The starting design is a 66-residue minibinder modelled against a DNA-binding response regulator of the LytR/AlgR family from Bacteroidota. Its second strand pairs with a target strand, while its second helix lies across the neighbouring side chains. All structures and effects on binding described here come from computation, not experiment.

Target sequence: MPEQELRQENQTAVTISDSMDLSFLYFRYDRKMVKVMLNDIQYIESLKDYVRINTTKGPVITKYAITSLEAVLPSLSFIRVHRSYLVSLDKIDSYTQDEISIANIIMPIGKMYRMQVLGILTQSNS

Starting design: QSLTLEARALATPRQAAIFRRILRENGGAKISSEERADRVAREVSEELDRLDDDGPMPLLFEPRLQ

In silico complex, binder last:
Amino acid sequence: MPEQELRQENQTAVTISDSMDLSFLYFRYDRKMVKVMLNDIQYIESLKDYVRINTTKGPVITKYAITSLEAVLPSLSFIRVHRSYLVSLDKIDSYTQDEISIANIIMPIGKMYRMQVLGILTQSNS
Amino acid sequence: QSLTLEARALATPRQAAIFRRILRENGGAKISSEERADRVAREVSEELDRLDDDGPMPLLFEPRLQ
Repeated sequence: MPEQELRQENQTAVTISDSMDLSFLYFRYDRKMVKVMLNDIQYIESLKDYVRINTTKGPVITKYAITSLEAVLPSLSFIRVHRSYLVSLDKIDSYTQDEISIANIIMPIGKMYRMQVLGILTQSNS
Repeated sequence: QSLTLEARALATPRQAAIFRRILRENGGAKISSEERADRVAREVSEELDRLDDDGPMPLLFEPRLQ
């Protein structure tokens, strides 16, 4: 028999885990709609009056609360590591007990966030 | 093979009402293409602009298998 006729495709649940590559966020900035692919987001920084969404295509700035972005973004892909930082798990280059490195930027892990964050990070590295 | 997009938003009650109306006018909450998602986002933004609502309203579009 030809090898192709014996091939049975295996259904895989992996398809759901790839949804971030196709997911995107729209928000208004300066009365324009800005489209950001989730896979381009590296980390989000809360500043006094706004957030900075740091992407591979440059920063995007919006007057939206970091807690609101945390609630909208997929929790399996984004994790709050500090009261001022929300990070993309897929973009973390390295970490210590106190710090996370993304794209040569070092940011702190907040004291109240440390146990949950390190628990998640050590599971993905095991 | 055809993916649909589901939209989520964090919105004030007024923004949410606008979003729901525009979704209904664009074929409902299951969005069949990225082009339709882009249209929904544009129409929401235009309506908020008409109402002088300058708040950001994040819209997340995620594919679902169906």

Binder L59 and F61 make the strand pairing, through backbone hydrogen bonds with target Y26 and F24. The helix covers those same aromatic rings, and binder E34, D38, D49 and D52 form salt bridges with target K35 or R31.

The first step is A41L, at a helix position where the binder's alanine rests against target Y26. The predicted loss is large. No reliable pose emerges, so the cause is an inference: the helix probably sits too close to the ring to admit a leucine. The starting design remains the running best.

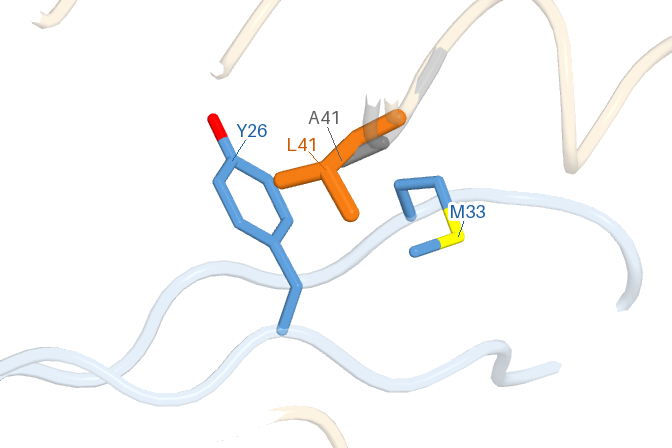
A41L laid onto the earlier pose near target Y26 and M33, with the old side chain gray, the new one orange and target residues blue. Only one of the repeated predictions is pictured each time, with dashes for its possible hydrogen bonds; the text counts only contacts that most of the models share.

Next, D54E lengthens a binder loop residue that only grazes target R28 and R31. Predicted binding is essentially unchanged, and the mutation is dropped. The glutamate does form a salt bridge with R31, but binder D49 and D52 already pair with that arginine, so another partner may add little.

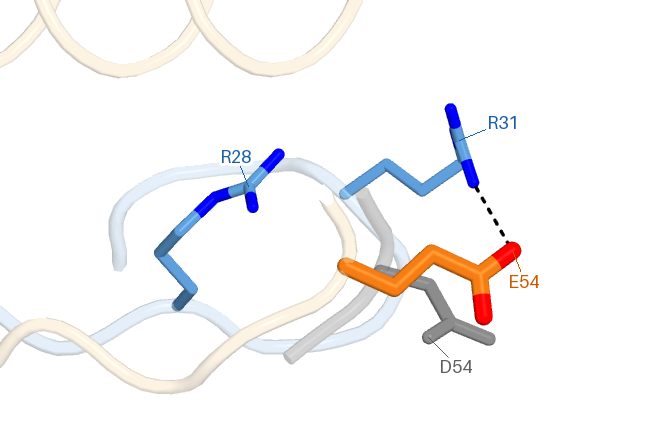
D54E beside target R28 and R31.

R42W replaces a binder helix residue that has no consistent contact with the target. The predicted effect is neutral, and R42 stays. The tryptophan finds no steady partner either, and a large hydrophobic group presumably helps only if it has something to cover.

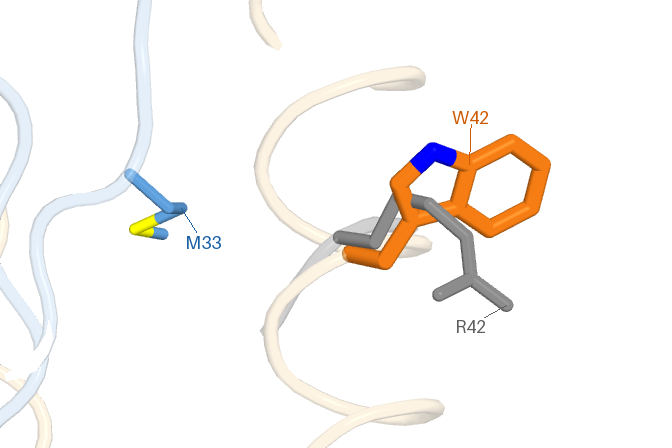
R42W with target M33.

The following step combines L5A, A37S and P58G. Binder L5 and A37 both touch target F24, and P58 lies against target Y64 and V72. The variant performs about like the running best in silico and is set aside. S37 still touches F24, but A5 loses its contact and G58 only brushes target Y26 and F27. Binder M57 gains a backbone hydrogen bond with target R28, so gains and losses may cancel.

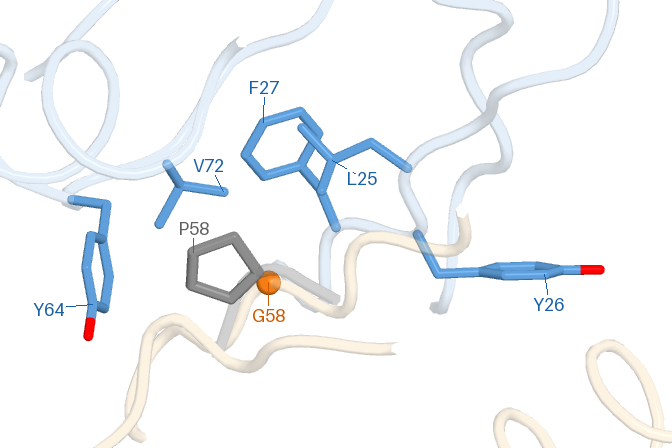
P58G among target L25, Y26, F27, Y64 and V72.

P56I, F61Y and L65F are then tried together. Binder P56 leans on target Y64, F61 sits against target F24 and Y26, and L65 touches target T15. Predicted binding is weaker, and none is kept. With three changes and no dependable model of the complex, the loss cannot be assigned to any one of them.

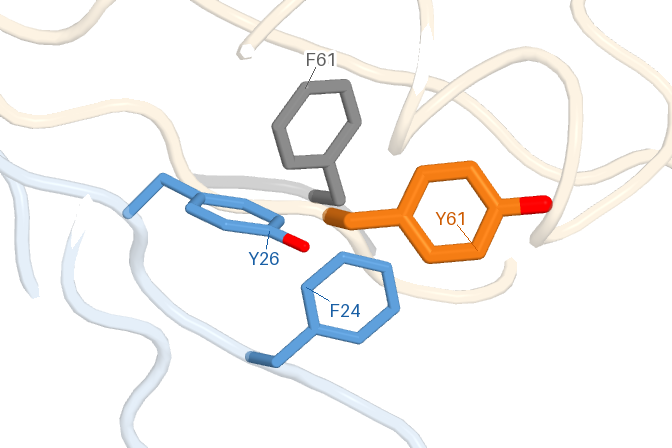
F61Y laid onto the earlier pose, with target F24 and Y26.

F61S changes just one of those positions, removing the binder ring that meets target F24 and Y26. The variant underperforms badly in silico, so F61 stays. The model cannot place this binder with confidence. Serine can make the same backbone hydrogen bonds, which suggests that the ring's packing is what holds this part of the strand in place.

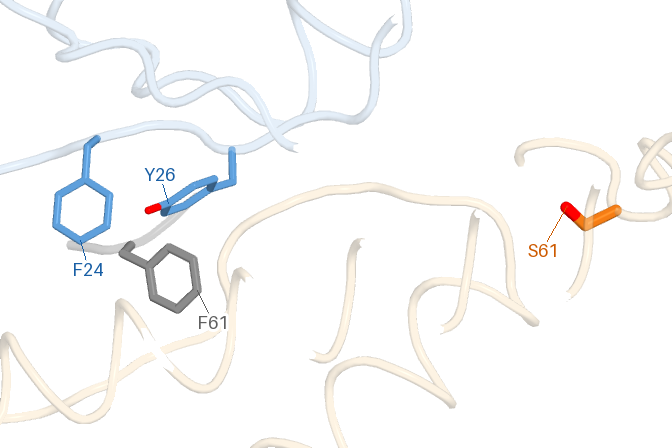
F61S laid onto the earlier pose, with target F24 and Y26.

The next step joins L10R, S45Q and L59M. Binder L10 touches target S68, while S45 and L59 both touch target M33. There is no clear predicted gain or loss, and the running best stands. R10 and M59 preserve the old contacts, M59 adds packing on target Y26, and Q45 hydrogen-bonds to the backbone of target R31. The contacts do not explain why these additions bring no benefit.

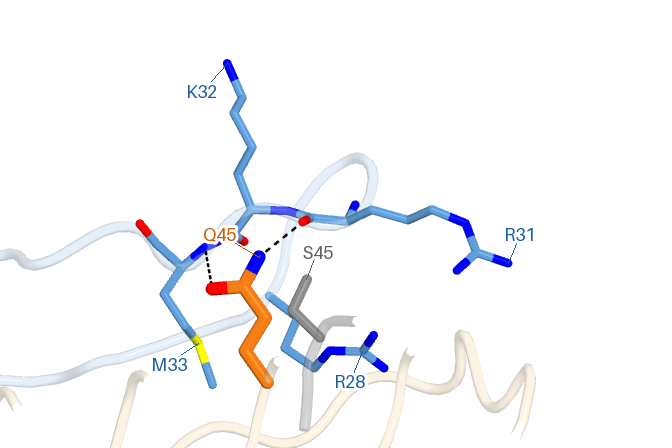
S45Q beside target R28, R31, K32 and M33.

R8L, D38K and D49E each alter a charged binder residue. R8 hydrogen-bonds to the backbone of target V72, D38 engages target Y26 and K35, and D49 pairs with target R31. The predicted effect is negative, and the set is discarded. The binder's position becomes uncertain. Placing a lysine near target K35 could turn attraction into repulsion, although this step does not isolate that change.

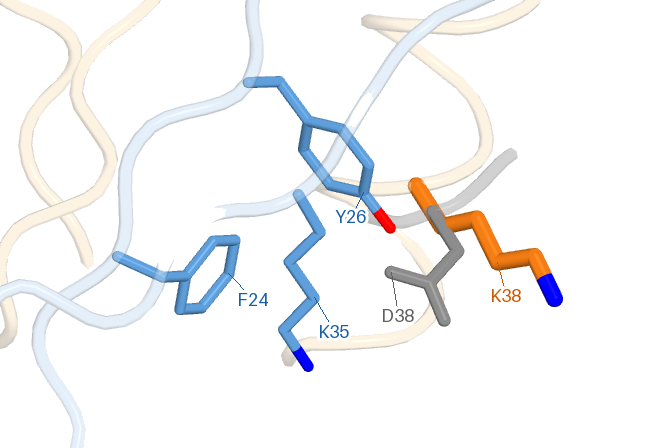
D38K with target F24, Y26 and K35.

P58E puts an acid in place of the binder proline lying against target Y64 and V72. Predicted binding holds level, so the proline stays. E58 keeps Y64 and exchanges V72 for target F27, and binder M57 again bonds to the backbone of target R28. The cost of a charge among aromatic rings may offset the new contacts.

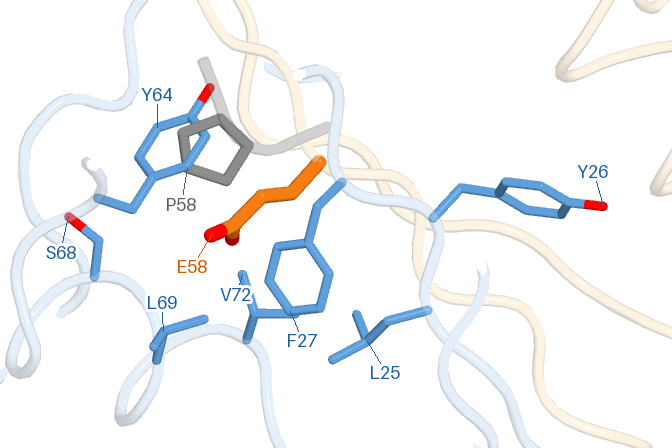
P58E among target L25, Y26, F27, Y64, S68, L69 and V72.

P63A changes a proline further along the binder strand, which touches target S19, L22 and S23. This gives a predicted gain and becomes the running best. A63 still packs on L22, and its backbone now hydrogen-bonds to S23. Proline lacks an amide hydrogen and restricts the backbone, so alanine probably lets the strand make a bond that was out of reach.

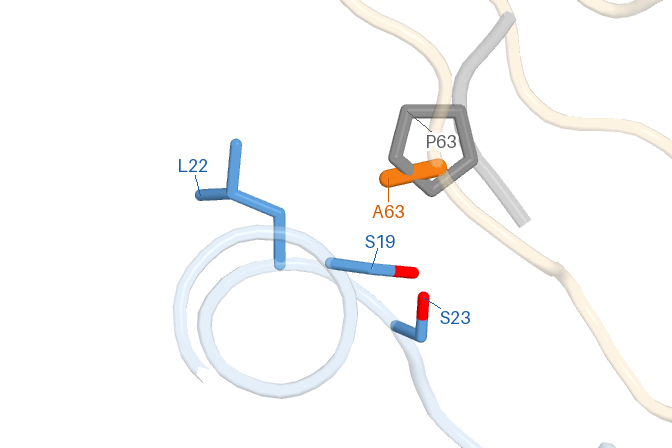
P63A beside target S19, L22 and S23.

On this new background, E62R reverses the charge of a binder residue that rests on target P74. The predicted effect is negligible, and the mutation is not adopted. The arginine only skims target S23 and P74, apparently without finding an acidic partner.

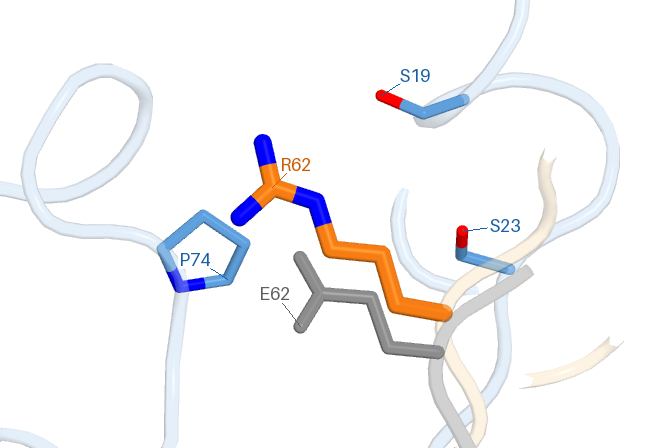
E62R with target S19, S23 and P74.

S45N enlarges the binder serine that touches target M33. In silico it ties with the running best, which is retained. N45 hydrogen-bonds to target R28 and the backbone of R31, and packs on K32 and M33. However, binder D49 loses a salt bridge with R28 and binder D38 stops packing on target Y26, so this may be an even trade.

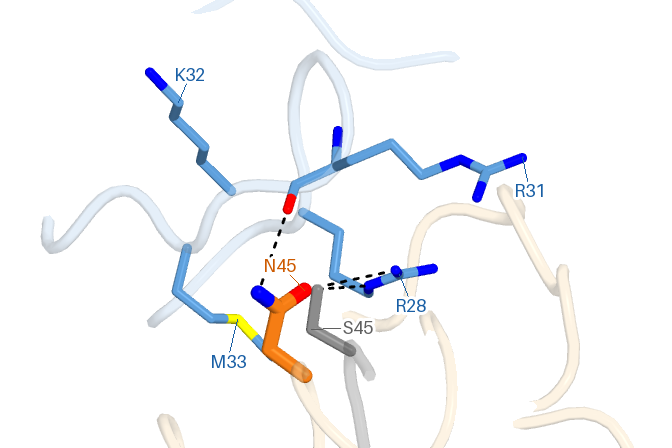
S45N beside target R28, R31, K32 and M33.

L48V shortens a binder helix residue that lies against target R28. A predicted loss follows, and L48 is kept. Valine still touches the arginine, so the contacts alone give no explanation. It may cover less of that long side chain, and its beta-branched shape is less suited to a helix.

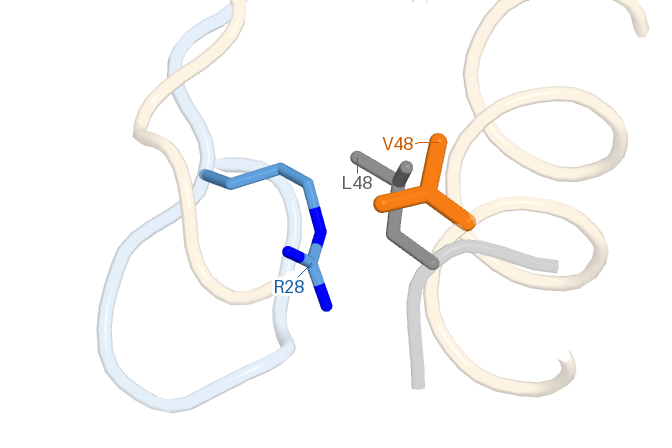
L48V against target R28.

The next step combines S45Q, E62H and A63P. Binder S45 touches target M33, E62 touches target P74, and A63 meets target L22 and S23. Predicted binding is much weaker, and all three are rejected. Q45 hydrogen-bonds to target R28 and R31, but H62 leaves P74 and the restored proline gives up the backbone bond to S23. That fits the earlier result at position 63, though the proline need not account for the whole loss.

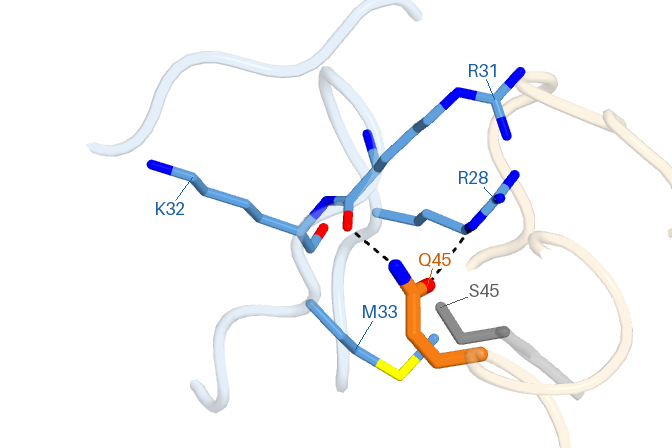
S45Q with target R28, R31, K32 and M33.

S45N and E62R now return alongside M57F. Binder S45 and E62 touch target M33 and P74 respectively, and M57 makes only glancing contact with target Y26 and F27. The combination outperforms the running best in silico and replaces it. N45 repeats its hydrogen bonds, F57 packs on target R28 and M33, and R62 now forms a salt bridge with target D18. Binder A63 also gains a backbone bond with target S19. Since S45N and E62R were each neutral alone, the gain could come from F57 or from the mutations acting together.

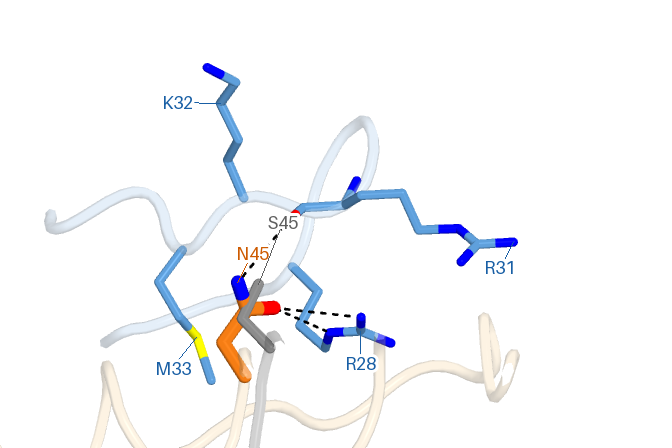
S45N near target R28, R31, K32 and M33.

With those carried forward, P58I revisits the binder proline lying against target Y64 and V72. The predicted effect is positive, and the mutation is kept. I58 packs on target F27, T62 and Y64, and the backbones of binder L10 and A11 gain hydrogen bonds to Y64. Isoleucine suits a strand and offers nonpolar bulk without a charge. That may be why it helps where glycine and glutamate did not, although both were tried on the starting design and glycine came with other mutations.

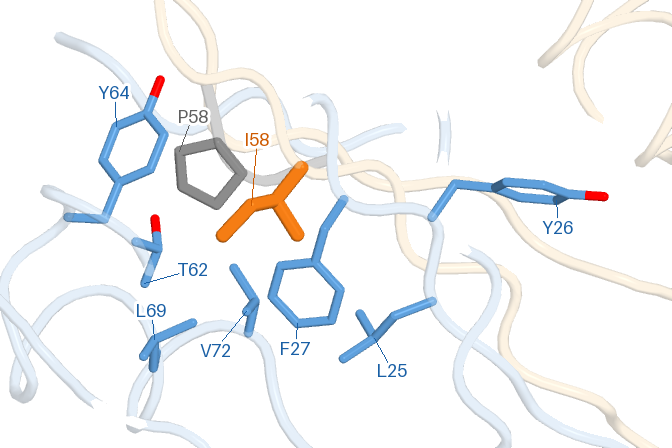
P58I among target L25, Y26, F27, T62, Y64, L69 and V72.

The best design overall carries S45N, M57F, P58I, E62R and P63A. Its predicted binding is much stronger than that of the start, and its interface is modelled with confidence.

Final design: QSLTLEARALATPRQAAIFRRILRENGGAKISSEERADRVAREVNEELDRLDDDGPFILLFRARLQ

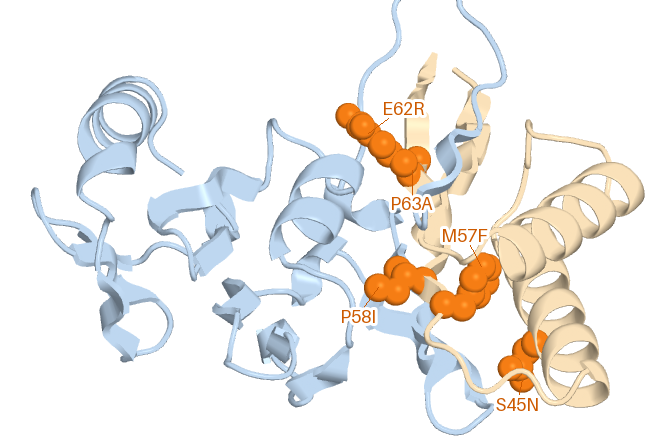
The whole final complex, with the target pale blue, the binder pale orange and the side chains that differ from the start as orange spheres.

For this target, the predictions favor a binder strand that pairs with target F24, Y26 and R28 and continues past target S19 and S17. That strand does best with phenylalanine at 61, a branched nonpolar residue at 58 facing target F27 and Y64, and alanine rather than proline at 63. Phenylalanine at 57, asparagine at 45 and arginine at 62 are supported only as a group.

On the helix, the predictions favor a small residue at 41 against target Y26 and leucine at 48 against target R28, and the best design keeps its acidic residues facing target R31 and K35. They argue against crowding position 41, removing the ring at 61 or shortening the side chain at 48, and they give no reward for bulk at 42 or a longer acid at 54.